# Mutating an antibody Fv against a Katanobacteria ATPase

The target is an ATPase from Katanobacteria.

Target sequence: MQELVKLKISGMHCASCAILIKDELGEVKGASNVKVDAKSGEGSVMLDTDIANVNDLLIAVEKAGYKAVVND

Starting Fv, numbered sequentially along each chain: VH: EVQLLESGGGLVQPGGSLRLSCAASGFTLDKFGVSWVRQAPGKGLEWVSTIIGKKASKYDAESVKGRFTISRDNSKNTLYLQMNSLRAEDTAVYYCAKHSGGIGVPGGGEGMDPWGQGTLVTVSS VL: QSALTQPRSVSGSPGQSVTISCTGTRSDVIGNAFVSWYQQHPGKAPKVIIYDETKRASGVPDRFSGSKSGNTASLTISGLQAEDEADYYCSASKEGRSLFGGGTKVTVL

Backbone model:
């Protein structure tokens, strides 16, 4: 089942940071349509909840060296 | 110690081609953004091209789009700029520069640090 | 013409303050971007001094400060010293792209 997951990501001080994080989130199996805005810290991911869960997204961001929480 | 060393500059005729290299040490290229920035003699800085991350996302300035290609070889930790269809206005010192922010580097910012020493490209008949 | 406008030159006496503006030619150029400032002495590569609008790079003295308001970013050098005589560039970066201003020559009188 596809769910839109909204994230609040902190620690992004650069435009290239957003692209790096977007790539890391896109590597999560079941994640698609990844969007990350560096200035606002807002992100969104379409997640297939039959394959992965929200915590897999949070772990991916943390492994990249940043922090994320679910927003909404 | 993070270092960048450009090479491959020289004199070339209009319409010619040249490939620049930027040897990186002290960091892994595919965990960061890395840019080429040029400076014509007596002029200001002009961003040329950027390559970012493991997926090698590429961005080019409109002035060089279709003529220049940024690339890298991760096994040699080396960045390249292939310059084709060169024009007199491409004459400049070409710098490579590392973006401070990267994968696994918290607190890094947008600033480009460090820069290489530059390599001169002269396009003249 | 550059999408980021800087004054061509500014000058000040030792100990005084100078401010360099960096304004986008459209209202959305600076406001949605990350702004950095670079110092370049003659014959040298640029060196970042301010990033993320207000943050000083490592080793940069307190007399350098940055700000952003609306579509304008500013670099202020207080307590001007002879070694501050250099060219200064602002940059605005977003979505993998960067723009540089035309540069400002700072002269110490």
């Amino acid at each position: 089942m596809q769910e839109l997951v909204k994230l609040k990501i902190s620690g992004m001080h650069c435009a290239s940071c957003a692209i790096l994080i977007k790539d890391e989130l896109g590597e999560v199996k079941g994640a698609s349509n990844v969007k990350v805005d560096a200035k606002s810290g807002e992100g969104s991911v379409m997640l297939d909840t039959d394959i992965a869960n929200v915590n897999d997204l949070l772990i991916a961001v943390e492994k990249a060296g940043y922090k994320a929480v679910v927003n909404d | 110690e993070v270092q960048l060393l450009e090479s491959g500059g020289g004199l070339v005729q209009p319409g010619g081609s040249l490939r620049l290299s930027c040897a990186a040490s002290g960091f892994t290229l595919d965990k960061f953004g890395v840019s080429w920035v040029r400076q014509a003699p007596g002029k200001g800085l002009e961003w040329v091209s950027t390559i970012i991350g493991k997926k090698a996302s590429k961005y080019d300035a409109e002035s060089v789009k279709g003529r220049f290609t940024i690339s890298r070889d991760n096994s040699k930790n080396t960045l390249y700029l292939q310059m084709n269809s060169l024009r007199a206005e491409d004459t400049a010192v070409y710098y490579c520069a590392k973006h401070s922010g990267g994968i696994g580097v918290p607190g890094g910012g947008e600033g480009m640090d460090p820069w290489g020493q530059g390599t001169l490209v002269t396009v003249s008949s | 013409q550059s999408a980021l406008t800087q004054p061509r030159s500014v000058s000040g006496s030792p100990g005084q303050s100078v401010t360099i503006s960096c304004t986008g030619t459209r209202s959305d150029v600076i406001g949605n971007a990350f702004v950095s400032w670079y110092q370049q002495h003659p014959g040298k590569a640029p060196k970042v001094i301010i990033y993320d609008e207000t943050k000083r790079a490592s080793g940069v003295p307190d007399r350098f400060s940055g700000s952003k308001s609306g579509n304008t970013a500013s670099l202020t050098i207080s307590g001007l010293q002879a070694e501050d005589e250099a060219d200064y560039y602002c940059s605005a970066s977003k979505e993998g792209r960067s723009l540089f201003g035309g540069g400002t020559k700072v002269t110490v009188l």

All structures here are computed rather than measured, so every effect on binding is a prediction.

## Round 1: heavy-chain F32I/G104L

Heavy-chain F32I/G104L is predicted to strengthen binding and is carried forward. In CDR-H3, G104 forms a backbone hydrogen bond with target A64, whereas L104 bonds to target G65 and packs against it. Neighboring heavy-chain I103 trades its packing on target L20, E24 and A64 for another backbone bond to G65. Heavy-chain K54 and S100 gain contact with target E24 and C14, respectively.

Position 32 in CDR-H1 only grazes target L20 with either side chain. The rearranged CDR-H3 contacts are the likelier cause, although this round cannot separate the two mutations.

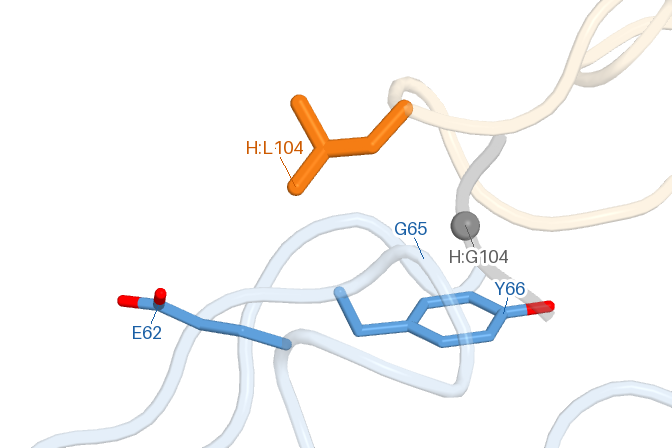
Heavy-chain G104L near target E62, G65 and Y66, with the old binder laid onto the new pose, the old side chain gray, the new one orange and target residues blue. Here and below, any dashes link polar atoms that lie close in one sampled model; only those that persist from model to model count as bonds in the text.

## Round 2: light-chain S93D

With light-chain S93D, predicted binding is improved, and this becomes the best design so far. Serine and aspartate at this CDR-L3 position both make only marginal contact with target A15. The mutation adds a negative charge but no new interaction with the target, so the contacts do not explain the gain.

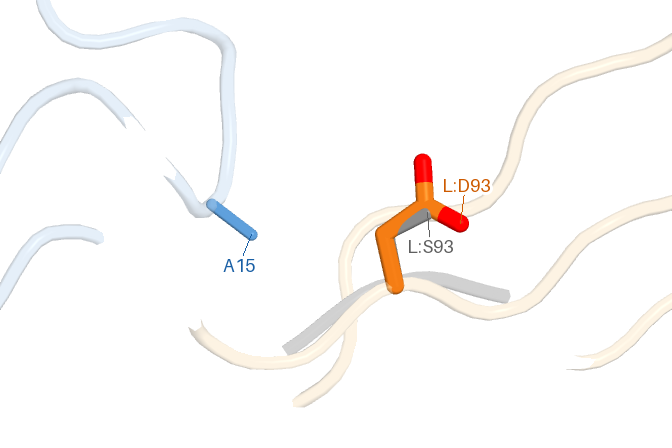
Light-chain S93D beside target A15.

## Round 3: heavy-chain L104A/V105T, light-chain F34V/E95R

Combining heavy-chain L104A/V105T with light-chain F34V/E95R makes predicted binding much weaker, and the set is discarded. The complex cannot be modeled reliably, leaving only the old contacts to interpret.

Light-chain F34 in CDR-L1 lies against target H13, C14, A15, A38 and K39, and heavy-chain L104 against G65 and K67, while the other two positions are peripheral. Shrinking two well-packed side chains plausibly removes important surface, but no single mutation can be blamed.

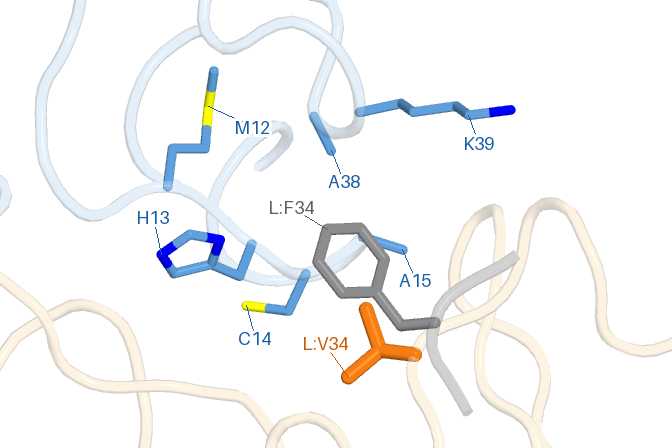
Light-chain F34V with target M12, H13, C14, A15, A38 and K39.

## Round 4: light-chain E95D

Light-chain E95D is predicted to impair binding, so the glutamate stays. From CDR-L3, E95 brushes target A15, S16 and I19, whereas D95, one methylene shorter, reaches only A15. Heavy-chain L104 gains packing on target Y66. Because the charge is conserved, the cost may come from lost reach, though such faint contacts are thin evidence.

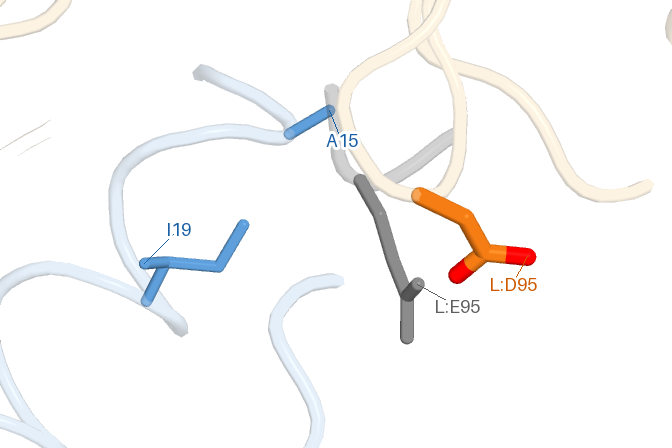
Light-chain E95D near target A15 and I19.

## Round 5: heavy-chain Y59F/S100G, light-chain N32L/D52E

Heavy-chain Y59F/S100G with light-chain N32L/D52E is expected to hurt binding and is not kept. In CDR-L2, light-chain E52 retains the aspartate's hydrogen bond and packing with target H13 but loses the salt bridge to K39. That lysine also loses a hydrogen bond from the light-chain A33 backbone and a faint contact with light-chain position 32.

Heavy-chain G100 gives up the serine's packing on target C14, while F59 still rests on I19. The losses around target K39 and C14 may both contribute.

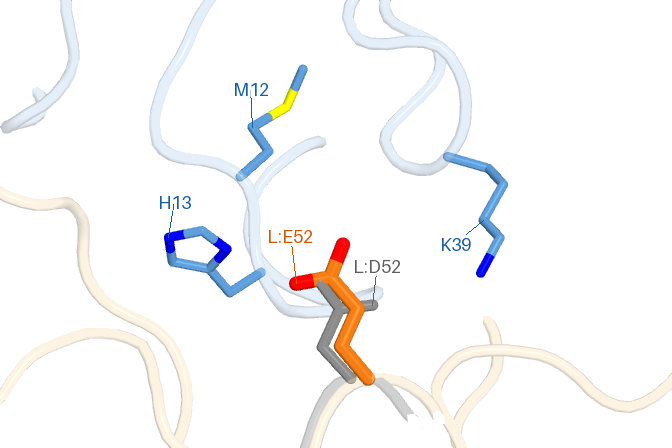
Light-chain D52E with target M12, H13 and K39.

## Round 6: heavy-chain S100L

Heavy-chain S100L alone greatly reduces predicted binding, and the serine is retained. S100 in CDR-H3 fits against target C14, but the leucine variant yields no dependable model of the complex. A reasonable inference is that this site has too little room for a bulky, branched side chain.

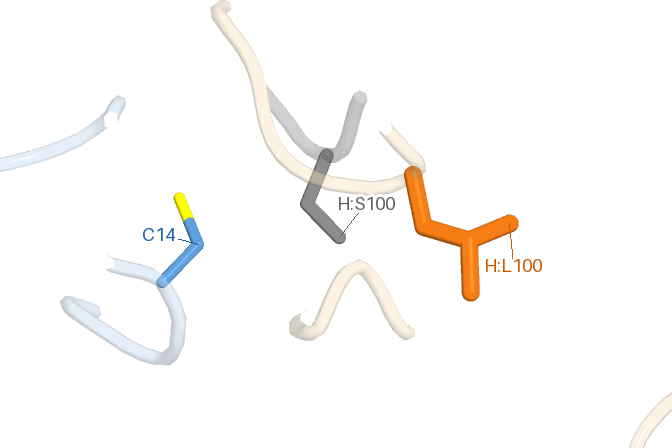
Heavy-chain S100L beside target C14.

## Round 7: light-chain N32D/D93E/E95D/S98T

After light-chain N32D/D93E/E95D/S98T, predicted binding is weaker, and the best design so far stands. The longer E93 now packs on target A15, but D95 loses its faint contacts with S16 and I19. Position 32 still skims target K39, and position 98 has no stable contact either way.

Heavy-chain H99 loses its hydrogen bond to target S16, while L104 gains contact with Y66. E95D is unfavorable alone in round 4 and could account for some or all of this decline.

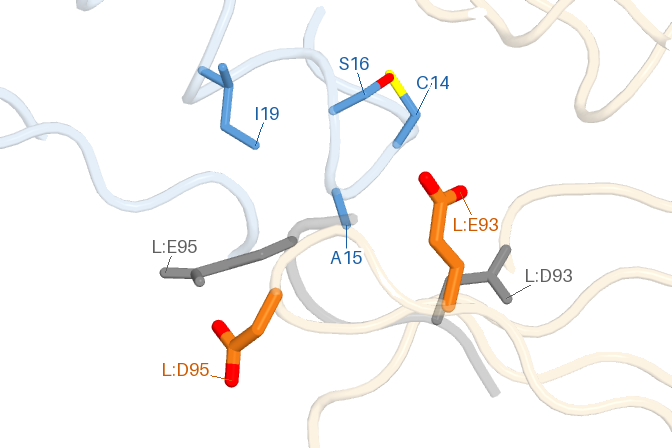
Light-chain D93E/E95D near target C14, A15, S16 and I19.

## Round 8: heavy-chain Y59R, light-chain F34R

Heavy-chain Y59R and light-chain F34R together are predicted to weaken binding sharply, and both are dropped. R34 hydrogen-bonds to the backbone of target M12 and A38, but keeps the phenylalanine's packing only at H13 and C14. In CDR-H2, R59 scarcely reaches target I19, on which the tyrosine rests.

Heavy-chain K54 also loses packing on target D23 and E27, and light-chain A33 its bond to K39. Flexible, charged side chains appear to replace this pair of rings poorly, despite the added hydrogen bonds.

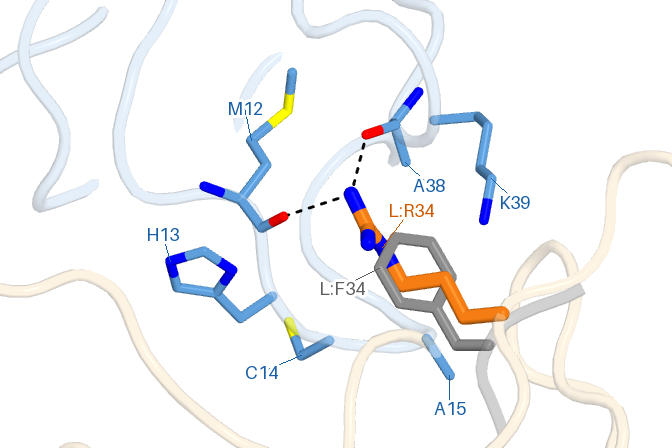
Light-chain F34R with target M12, H13, C14, A15, A38 and K39.

## Round 9: heavy-chain S57A, light-chain F34W

Pairing heavy-chain S57A with light-chain F34W reduces predicted binding, so neither is adopted. W34 covers the same target residues as phenylalanine, while A57 in CDR-H2 loses a glancing contact with I19.

In the heavy chain, H99 loses its hydrogen bond to target S16 and K55 its packing on D23, although K54 gains a backbone bond to D23 and L104 meets Y66. The larger ring may shift how the Fv sits, but an effect of S57A cannot be excluded.

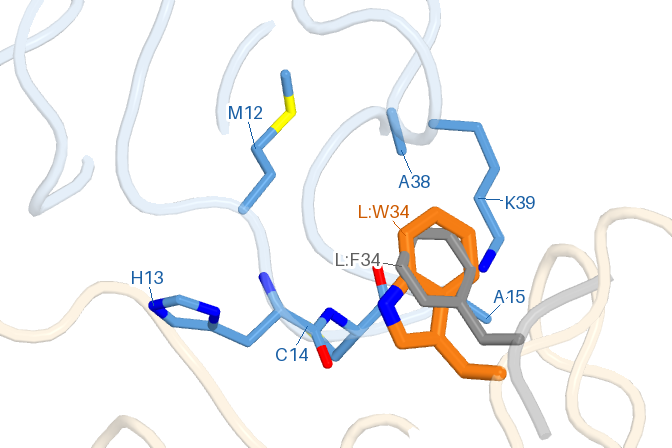
Light-chain F34W with target M12, H13, C14, A15, A38 and K39.

## Round 10: heavy-chain I32F

The reversion heavy-chain I32F leaves predicted binding essentially unchanged, and the best design so far keeps I32. Either residue only grazes target L20, and added packing between heavy-chain L104 and target Y66 brings no evident benefit. This indifference at position 32 points to G104L as the source of the gain in round 1.

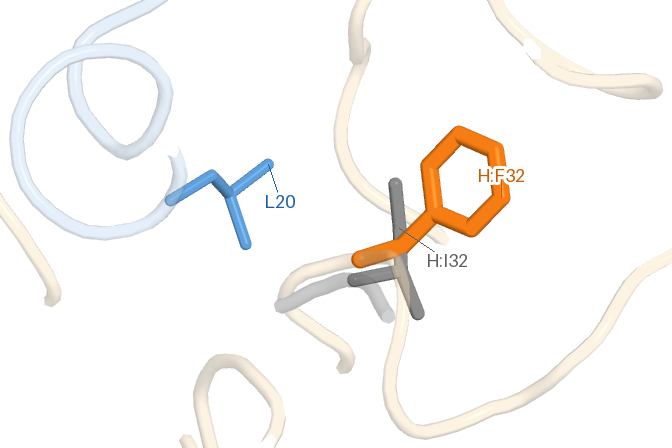
Heavy-chain I32F beside target L20.

## Round 11: heavy-chain D30S/I32F/I103E, light-chain K55I

With heavy-chain D30S/I32F/I103E and light-chain K55I, predicted binding is stronger, and all four mutations are carried forward. In CDR-L2, light-chain I55 packs against target H13, which the lysine hardly reaches. Heavy-chain E103 preserves the bond to target G65, which uses only backbone atoms, and L104 adds packing on Y66.

Heavy-chain position 30 has no stable target contact before or after, and I32F is neutral alone. Nonpolar contact with the H13 ring is a plausible explanation, but the accompanying changes in charge may also matter.

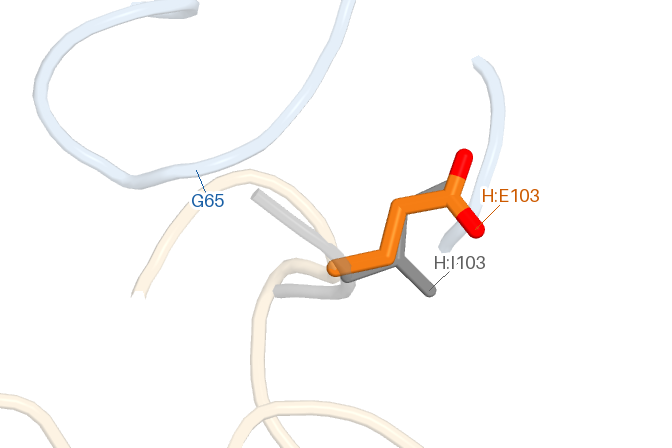
Heavy-chain I103E beside target G65.

## Round 12: heavy-chain K55E/H99P

Heavy-chain K55E/H99P is predicted to impair binding and is set aside. In CDR-H2, E55 keeps the lysine's packing on target D23 and adds a backbone hydrogen bond to it, but brings a negative charge close to E27. Heavy-chain K54 also gains a backbone bond to D23 while losing its packing on E27.

In CDR-H3, P99 loses the histidine's hydrogen bond and close fit with target S16. Charge repulsion, the missing bond and proline's restricted backbone could each contribute.

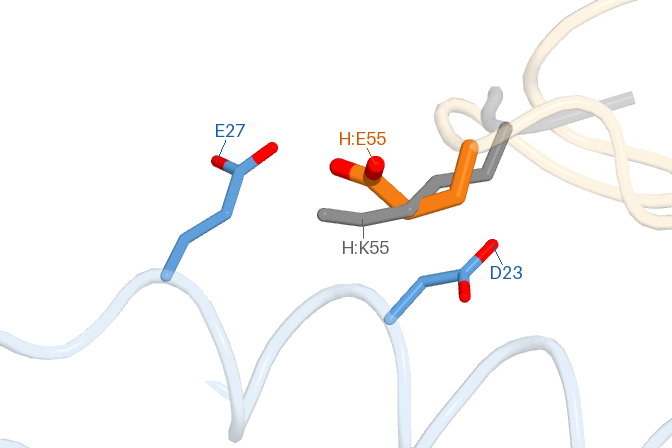
Heavy-chain K55E near target D23 and E27.

## Round 13: heavy-chain I52N

Heavy-chain I52N is expected to hurt binding severely, and the isoleucine stays. From CDR-H2, I52 sits against target S16, I19 and L20 on a helix, whereas asparagine holds only I19. Heavy-chain H99 loses its hydrogen bond to S16.

New backbone bonds from heavy-chain K54 to target D23 and from S100 to S16 do not compensate. This single mutation suggests that the hydrophobic face of the helix needs a nonpolar partner.

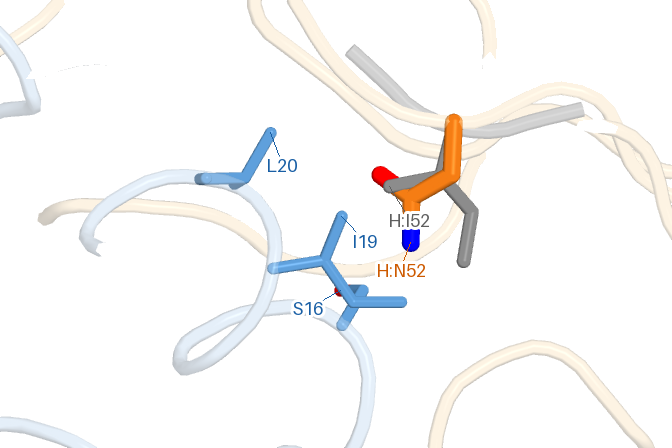
Heavy-chain I52N with target S16, I19 and L20.

## Round 14: heavy-chain Y59W, light-chain F34L

When heavy-chain Y59W accompanies light-chain F34L, predicted binding is far weaker, and the pair is rejected. W59 maintains packing on target I19, but L34 covers only C14 and A15, giving up H13, A38 and K39. The salt bridge from light-chain D52 to K39 disappears, and heavy-chain K54 no longer packs on target E27 or lies near K63.

Leucine is hydrophobic but lacks a broad, flat face, so shape probably matters at position 34, although W59 may share responsibility.

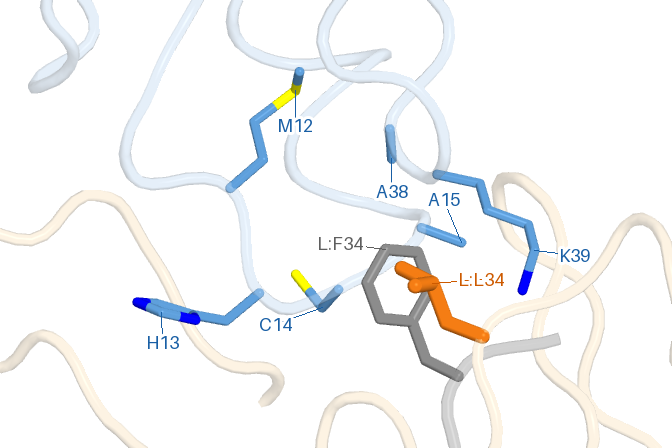
Light-chain F34L with target M12, H13, C14, A15, A38 and K39.

## Round 15: light-chain N32Y

With light-chain N32Y, predicted binding is about the same, and the mutation is not taken up. Both asparagine and tyrosine at this CDR-L1 position merely skim target K39. The ring finds no new surface to cover, consistent with a position at the rim of the interface.

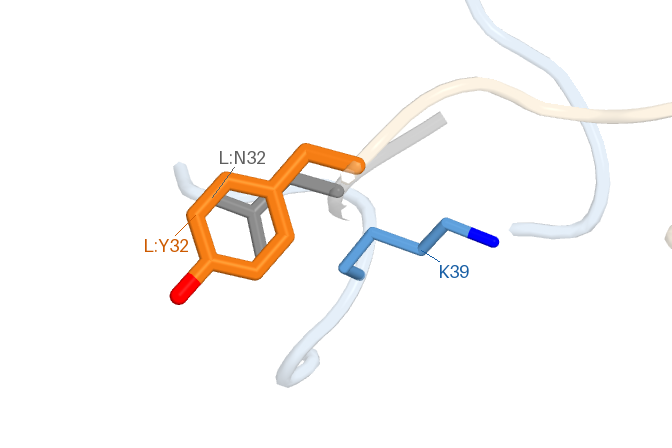
Light-chain N32Y beside target K39.

## Round 16: heavy-chain Y59H, light-chain F34A

Heavy-chain Y59H plus light-chain F34A is predicted to weaken binding greatly, so the best design so far remains. A34 retains only target C14 from the patch covered by phenylalanine, and H59 has just marginal contact with I19. Heavy-chain S100 loses its packing on target C14, and light-chain D52 its salt bridge to K39. Reduced packing at both sites probably loosens these other interactions.

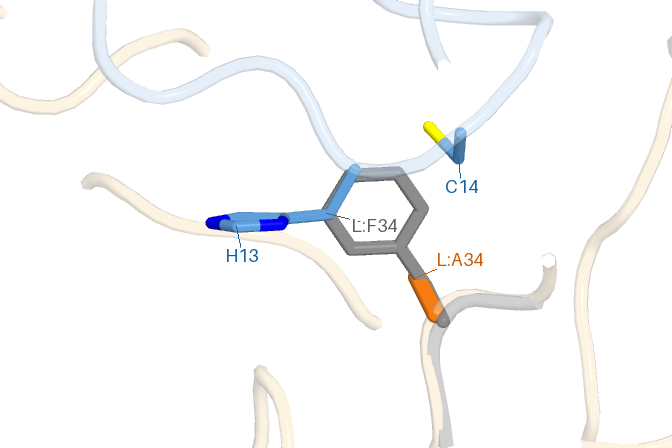
Light-chain F34A near target H13 and C14, with the old binder laid onto the new pose.

## Final design

The best design overall comes from round 11, and its predicted binding is much stronger than that of the starting Fv, with a confidently modeled interface. It carries heavy-chain D30S/I103E/G104L and light-chain K55I/S93D, with heavy-chain position 32 back at phenylalanine.

Final sequence: VH: EVQLLESGGGLVQPGGSLRLSCAASGFTLSKFGVSWVRQAPGKGLEWVSTIIGKKASKYDAESVKGRFTISRDNSKNTLYLQMNSLRAEDTAVYYCAKHSGGELVPGGGEGMDPWGQGTLVTVSS VL: QSALTQPRSVSGSPGQSVTISCTGTRSDVIGNAFVSWYQQHPGKAPKVIIYDETIRASGVPDRFSGSKSGNTASLTISGLQAEDEADYYCSADKEGRSLFGGGTKVTVL

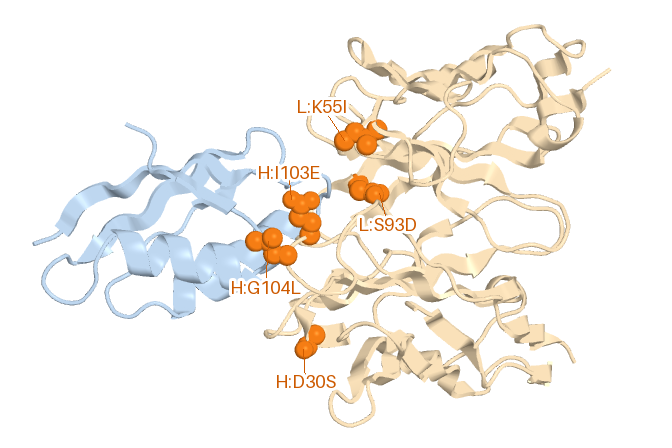
The whole final complex, with the target pale blue, the binder pale orange and side chains that differ from the start as orange spheres.

## What this target wants from a binder

The predictions favor well-fitted nonpolar side chains at the main packing sites. Heavy-chain I52 covers target S16, I19 and L20, supported by Y59 on I19. Heavy-chain L104 lies along target G65, Y66 and K67, where the CDR-H3 backbone supplies hydrogen bonds. Light-chain F34 spans target H13, C14, A15, A38 and K39. Every design replacing F34 or Y59 has weaker predicted binding, though neither is mutated alone.

Around these sites, the models favor a small heavy-chain S100 against target C14 and a hydrogen-bonding H99 at S16. Heavy-chain K54 forms salt bridges with target E24 and E27, and acidic light-chain D52 and E53 do the same with K39. Light-chain D93 and E95 are preferred without a clear structural reason, and light-chain I55 on target H13 is favored as part of a group.

The predictions argue most directly against polarity at heavy-chain position 52, bulk at heavy-chain position 100 and shortening light-chain E95. Combined mutations also caution against resizing or charging light-chain F34, placing an acid near target E27, and giving up close packing in exchange for extra hydrogen bonds.